The target is a bacterial SMI1/KNR4 family protein: MLSEKVVYHCKQRGWWFDEVTQEYVSALQQIGVDPESDFALFYLHAEDGPTFVGRNHREMYQICWFVVNSNSYIMSIQGRQEGLNLPPEYIPLDSFEGEYGYFYHRSTGQVLGLGLGEEWHRFMDGTLQPQWQDFNAFLEWFWELEE

The starting design is a minibinder of 86 residues: MEETIKIAVLLLFIFQRRRDSVVASMSHRRRHGGDDDDDDDEEAEEEIEKLEELLEALFKLIREARNGDNSDNFLEAIAEVLERLV

Backbone model:
Amino acid sequence: MLSEKVVYHCKQRGWWFDEVTQEYVSALQQIGVDPESDFALFYLHAEDGPTFVGRNHREMYQICWFVVNSNSYIMSIQGRQEGLNLPPEYIPLDSFEGEYGYFYHRSTGQVLGLGLGEEWHRFMDGTLQPQWQDFNAFLEWFWELEE
Amino acid sequence: MEETIKIAVLLLFIFQRRRDSVVASMSHRRRHGGDDDDDDDEEAEEEIEKLEELLEALFKLIREARNGDNSDNFLEAIAEVLERLV
């Protein structure tokens, strides 16, 4: 169930839409996301153009928009796998600005923050673990709602 | 060889971000009446295509650098990246 804080945050800003489009449903299917997940519920209803802005002025993709409007997002999945040797279940949530990014695990629902250098080495040796146990926790962190 | 991989990975992420930015500038579809303008031109689409070719070349270079078994394939991959950087 998607966080009430997240839904309220989006509604207060005019980013929440009750209607679901088939294009965005198809986009989630194309990237292999569980249609019953909180991730899917969020991306089907929330939109503020191509990206959302949150903590520290970072931008997070509206993933469905990028899938529908180009093959750009599909290529970034491949790029993260090739560049970071990530397990294939991880998909990017942002553009990896500053050599740091956030990744959603399609099977567990966890979110991993990962950067190049020391953090990448700790990820590869198993000492860095996902910092958010579900997508709700990540969104609440991203929009500073976790109080 | 390890340094080549590090450089190629950095270039990969730089150009992926550039492609994301170009795609976002073509924000011709917002579901609910955004301020998008659909007169984005063919120049943006051409730049996206060129960036996609560069990214494919970088994928190949990273794979060849990690395999390490065939210097001809590795040199070809480098040449393909360099050709697309111009």

The site centres on a helical stretch of the target from Trp65 to Leu84, joined by Tyr61 on a strand and loop residues such as Pro50, Phe96 and Glu99. The binder meets it with helices 1 and 2. All structures and binding effects here are inferred by computation, and none has been measured. Each step mutates the reference, the best design so far, which is replaced only when a variant does better.

We begin with I78L. Binder Ile78, in helix 3, has no steady contact with the target. The mutation is expected to leave affinity intact. Leucine makes no contact either, and exchanging these similar hydrocarbons probably changes little. Ile78 stays.

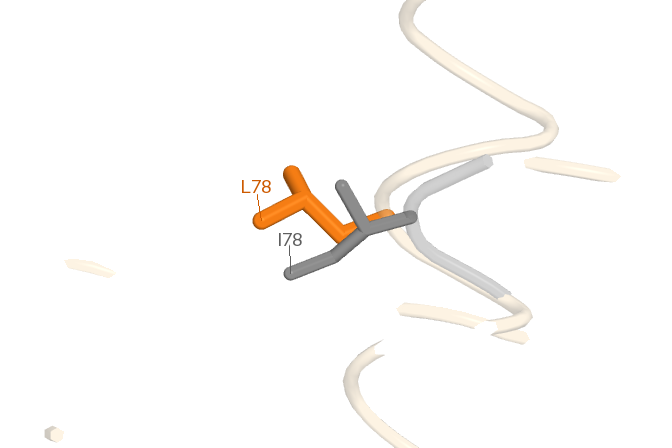
I78L, with no target residue near enough to draw; close-ups show old side chains in gray, new ones in orange and target residues in blue. The close-ups each come from a single predicted structure, whose polar contacts are dashed; a bond that most other predictions lack is treated as absent in the text.

R29K changes an arginine in binder helix 1 that has no lasting target contact. In predicted binding, the variant matches the reference. Lysine keeps the charge and only grazes target Trp65 and Asn69, while binder Gln16 loses its hydrogen bond to the target's Met75 backbone. Neither shift seems to matter much.

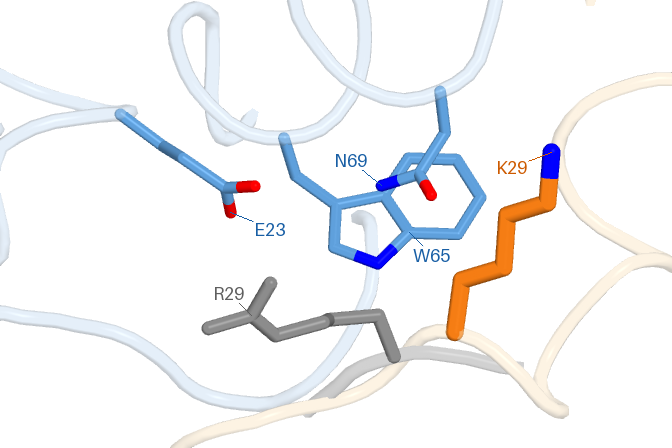
R29K with target Glu23, Trp65 and Asn69.

R66V replaces an arginine in binder helix 2 that hydrogen-bonds to the backbone of target Glu82. Predicted binding goes sharply downward. The complex can no longer be modelled reliably, so there are no new contacts to read. Plausibly, short, branched valine lacks both the reach and the hydrogen-bond donor needed here, and it also suits a helix less well.

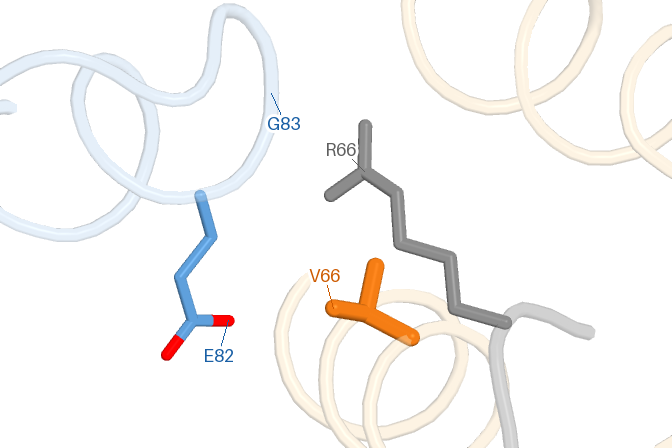
R66V with target Glu82 and Gly83.

Binder Arg17, in helix 1, lies against target Ser95 and Glu97. Given R17A, the variant is expected to equal the reference. Alanine merely brushes Ser95, and binder Gln16 and Arg63 each lose a contact. However, binder Phe13 gains target Leu116 and binder Asp20 gains Ser95, which may compensate. Arg17 is retained, though it appears dispensable.

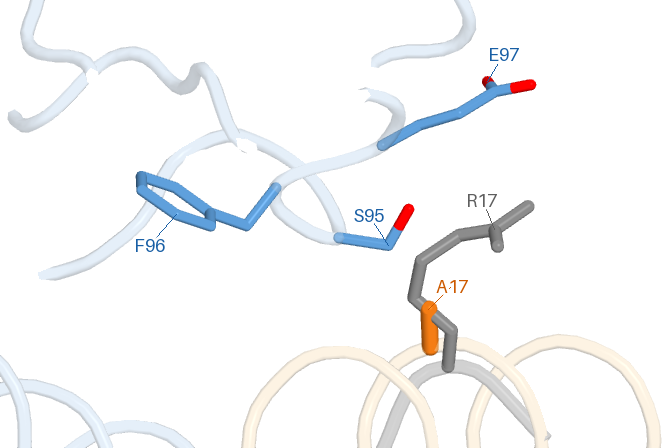
R17A with target Ser95, Phe96 and Glu97.

A24I enlarges an alanine in binder helix 1 that rests on target Pro50. The thing to know is that it strengthens the predicted interaction. Isoleucine keeps Pro50 and reaches target Phe66, probably filling nonpolar space that a methyl group leaves open. Elsewhere, binder Phe13 loses target Gly83, and binder Gln16 trades its hydrogen bonds to Met75 and Arg80 for one to the Ser72 backbone. This variant becomes the reference.

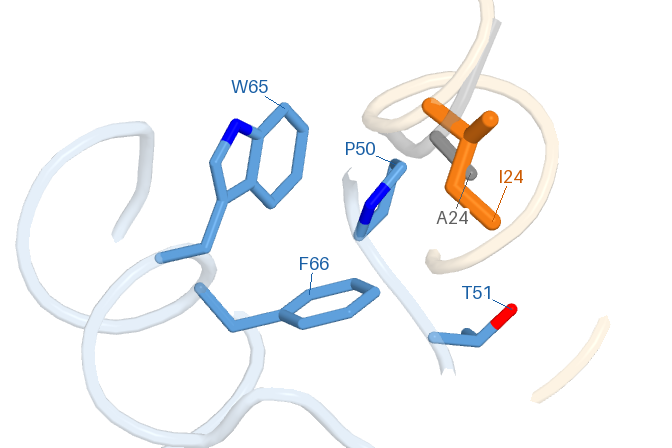
A24I with target Pro50, Thr51, Trp65 and Phe66.

L75P falls in binder helix 3, where Leu75 makes no steady target contact. Note that it weakens predicted affinity. Proline makes no contact either, but it lacks the backbone NH that a helix uses and may distort the fold. Binder Gln16 reverts to its earlier partners, and binder Leu10 gains target Leu116. We keep Leu75.

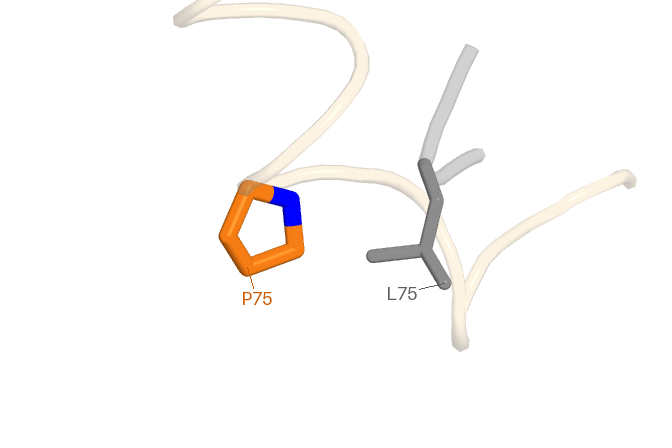
L75P, with the old binder laid onto the new pose and no target residue near enough to draw.

F74V alters the neighbouring binder residue, Phe74, also clear of the target. It is expected to lower affinity. Valine stays clear too, yet binder Gln16 leaves target Ser76 and the Ser72 backbone for its earlier partners, and binder Arg63 stops packing against Glu82. The large ring may support the binder's own core, and through it the binding helices. Phe74 stays.

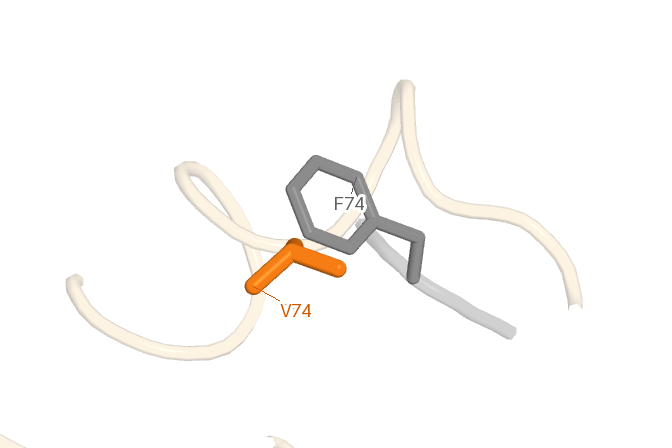
F74V, with the old binder laid onto the new pose and no target residue near enough to draw.

The next step combines F13V, Q16F and L55M. In binder helix 1, Phe13 sits against target Arg80, Leu84 and Phe96, while Gln16 hydrogen-bonds to Ser72 and touches Ser76. In helix 2, Leu55 meets target Met75. The set is predicted to underperform the reference by a wide margin, and no dependable binding pose emerges. Shrinking an aromatic anchor and putting a bulky ring in place of a hydrogen-bonding amide are both plausible causes, but we cannot apportion blame among the three mutations.

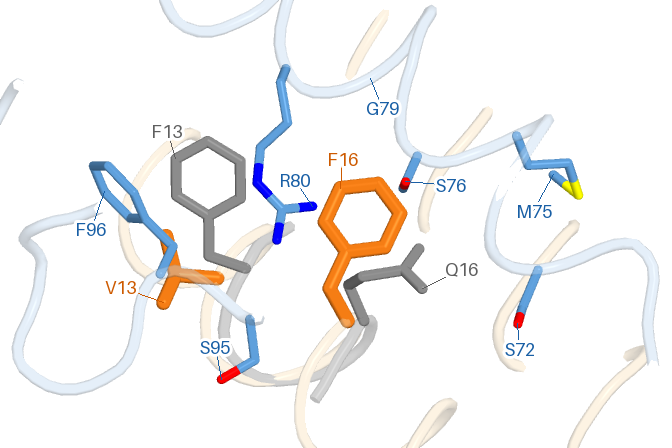
Q16F and F13V with target Ser72, Met75, Ser76, Gly79, Arg80, Ser95 and Phe96.

R19S, F59K and R66K also come together. Binder Arg19, in helix 1, touches and hydrogen-bonds to target Ser72. In helix 2, Phe59 covers target Met75, Gln78, Gly79 and Glu82, and Arg66 now bonds to the backbone of both Glu82 and Gly83. Predicted binding moves in neither direction. Ser19 hardly reaches Ser72, Lys59 retains only Gln78 and Gly79, and Lys66 bonds to the Glu82 backbone and to Asn85. Helix 1 gains contacts with target Asn69, Leu116 and Trp120, so gains may offset losses. The reference is unchanged.

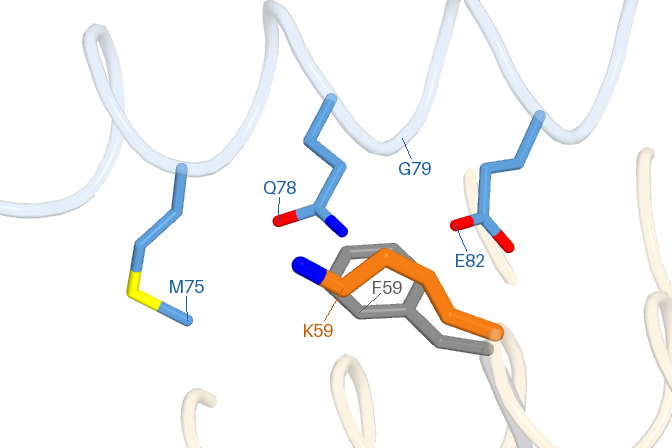
F59K with target Met75, Gln78, Gly79 and Glu82.

Binder Glu3, near the start of helix 1, has no steady target partner. Given E3L, the variant is expected to fall short of the reference. Leucine finds no partner either. Binder Met1 gains target Trp120, and binder Gln16 swaps the Ser72 backbone for Arg80, but these shifts do not clearly explain the loss. A negative charge near a helix's N-terminus often stabilizes it, which may be what is missed. Glu3 stays.

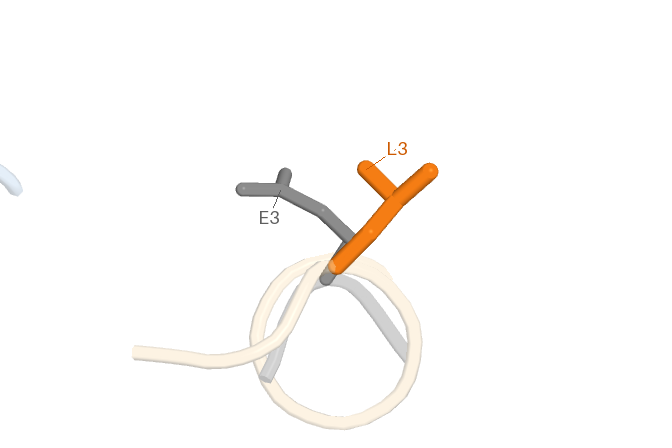
E3L, with no target residue near enough to draw.

Now consider K6Y, L10K and I78V. In binder helix 1, Lys6 has no steady target contact and Leu10 leans on target Glu99; Ile78, in helix 3, remains away from the target. Together they strengthen the predicted interaction. Tyr6 settles against target Leu116, Lys10 adds a salt bridge to Glu99, and Val78 makes no contact. Binder Met1 also reaches target Trp120 and His121. An amine suits a carboxylate better than leucine does, and a ring suits a nonpolar neighbour, but no mutation is tested alone. All three enter the reference.

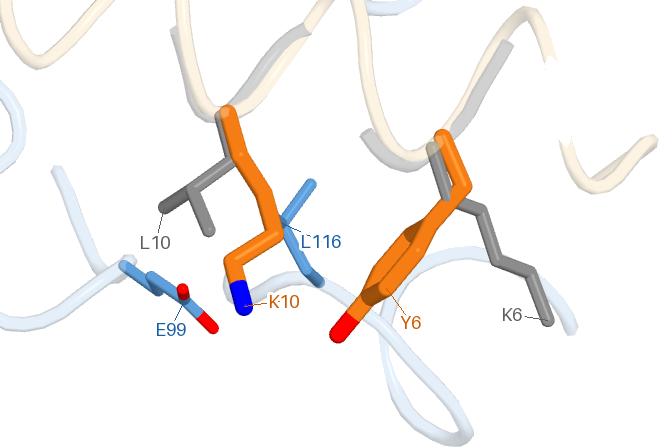
L10K and K6Y with target Glu99 and Leu116.

V86Q changes the binder's C-terminal valine, a loop residue that does not engage the target. It leaves predicted affinity as is. Glutamine does not engage either, and a chain end probably tolerates both kinds of side chain. We keep Val86.

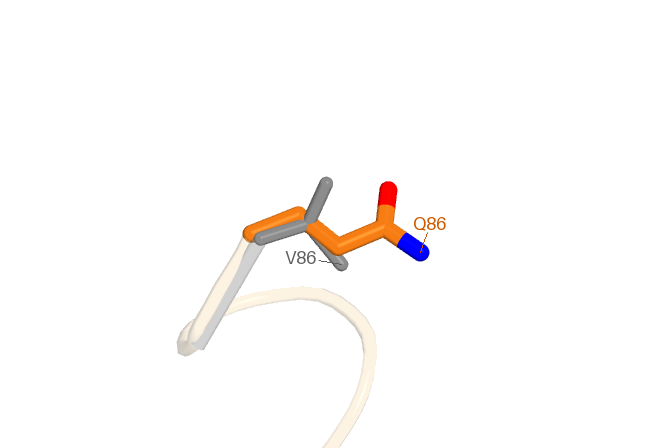
V86Q, with no target residue near enough to draw.

R66Y returns to binder Arg66, which bonds to the backbone of target Glu82 and Gly83. The mutation is expected to leave affinity intact. Tyrosine keeps a bond to Gly83 and lies against target Asn85 and Trp120. Arginine, lysine and tyrosine all carry a donor on a long side chain, and valine does not, so reach and hydrogen bonding seem more important than charge. Arg66 stays.

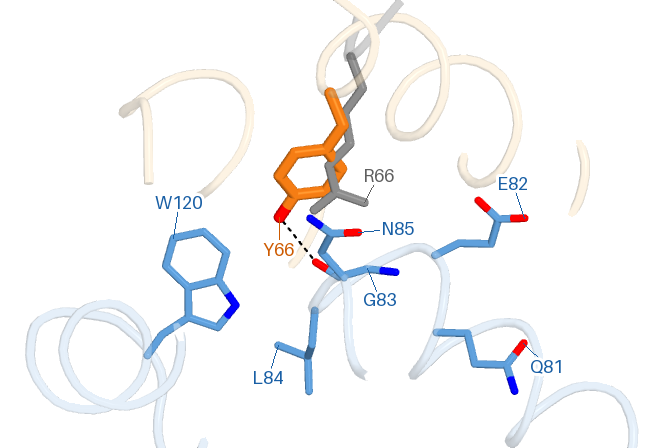
R66Y with target Gln81, Glu82, Gly83, Leu84, Asn85 and Trp120.

R19L replaces binder Arg19, which at this point touches target Ser72 without a hydrogen bond. In predicted binding, the variant outperforms the reference. Leucine touches the same residue, so the contacts alone do not explain the gain. It may cover this surface without the cost of confining a flexible, charged group, whereas the serine tried earlier offers little cover. Leu19 is carried forward.

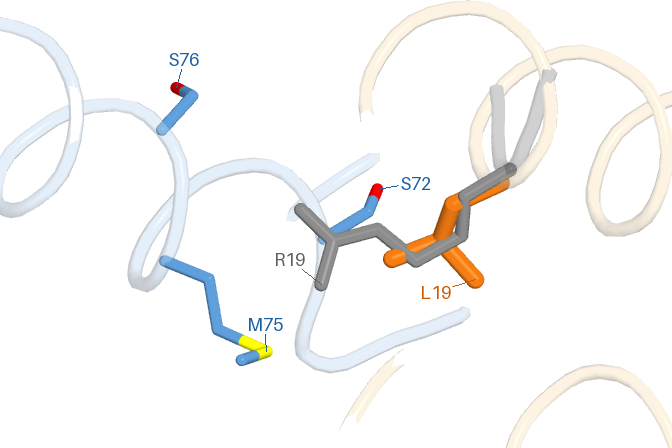
R19L with target Ser72, Met75 and Ser76.

E47R reverses the charge of binder Glu47, a helix 2 residue with no steady target contact. Predicted binding shifts neither up nor down. Arginine also stays out of contact, probably too far away for its charge to count. Glu47 stays.

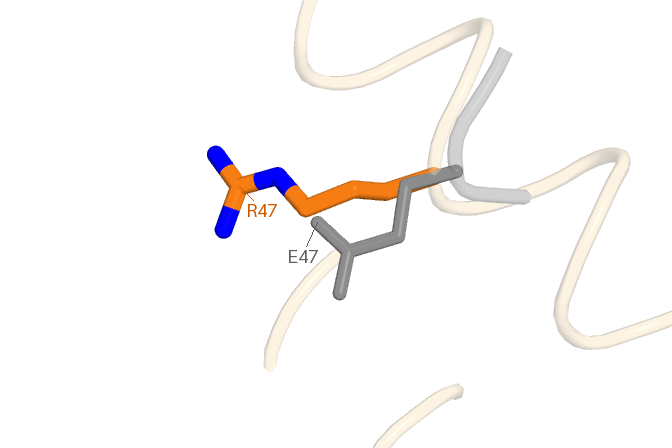
E47R, with no target residue near enough to draw.

I5M, L12S and E64M form one step. Binder Leu12, in helix 1, rests on target Gly79, while Ile5 in the same helix and Glu64 in helix 2 have no target partners. Given all three, the variant is expected to equal the reference. None of the new residues holds a contact, but binder Gln16 gains hydrogen bonds to target Ser72 and the Ser76 backbone, perhaps making up for Gly79. The set is not adopted.

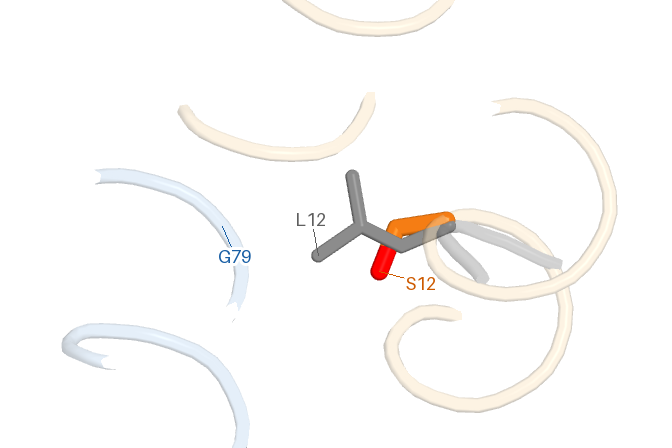
L12S with target Gly79.

L85A trims binder Leu85, in helix 3 and off the interface. It leaves the predicted interaction essentially alone. Alanine makes no contact, and although binder Asp20 loses target Phe66, the cost appears negligible. Leu85 stays.

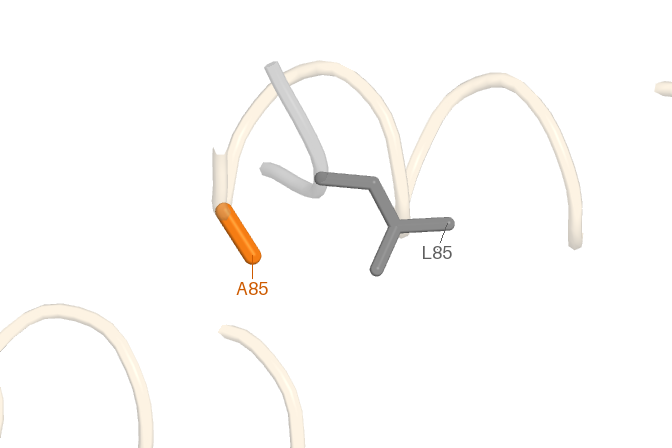
L85A, with no target residue near enough to draw.

H32R changes binder His32, in helix 1, which has no lasting target contact. Predicted affinity stays about where it is. Arginine finds no partner either, presumably because this position lies beyond the site, and His32 is retained.

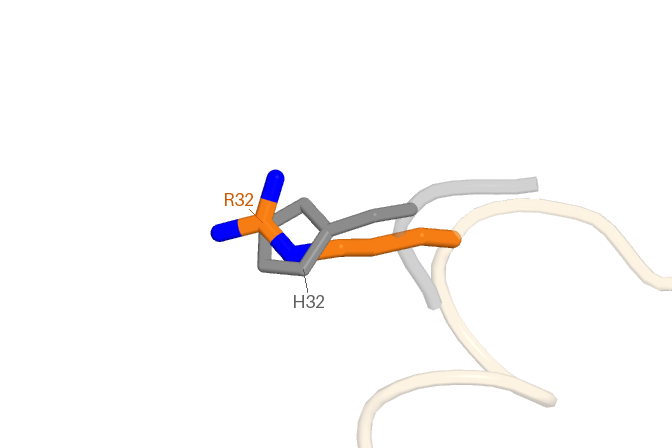
H32R, with no target residue near enough to draw.

The best design overall carries K6Y, L10K, R19L, A24I and I78V. It is predicted to bind far better than the start, with a confidently modelled interface: MEETIYIAVKLLFIFQRRLDSVVISMSHRRRHGGDDDDDDDEEAEEEIEKLEELLEALFKLIREARNGDNSDNFLEAVAEVLERLV

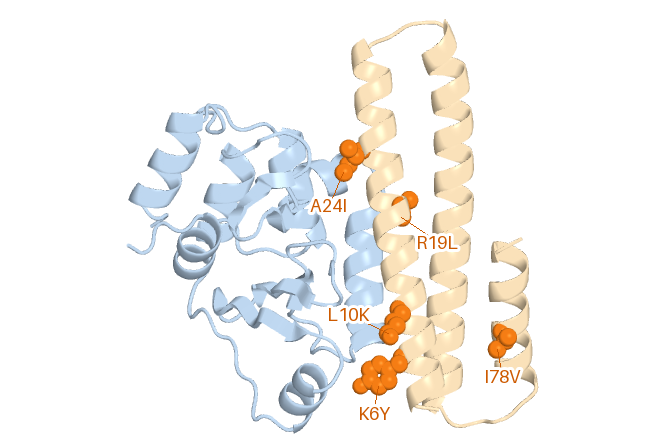
The final complex, with the target in pale blue, the binder in pale orange and side chains that differ from the start as orange spheres.

What does this target want? The predictions favor a binder whose helix 1 offers a sizeable nonpolar side chain at position 24, against target Pro50, Trp65 and Phe66, and leucine at 19, over target Ser72. Lysine at 10, paired with target Glu99, and tyrosine at 6 are favored as part of a set, although the Tyr6 contact is not evident in the final model. Binder Phe13, against target Arg80, Leu84 and Phe96, and Gln16, bonded to the Ser72 backbone, are best preserved, though neither is tested alone. Binder Asp20 supplies a hydrogen bond to target Tyr61 and is never varied.

On helix 2, the models place binder Leu55 and Phe59 over target Met75 and pair binder Arg63 with target Glu82. At position 66 they favor a long hydrogen-bond donor that reaches the target backbone at Glu82 or Gly83. They disfavor valine there, the combination of F13V, Q16F and L55M, and some changes outside the interface: proline at 75, valine at 74 and leucine at 3. Residues that never touch the target may still hold the binding helices in place.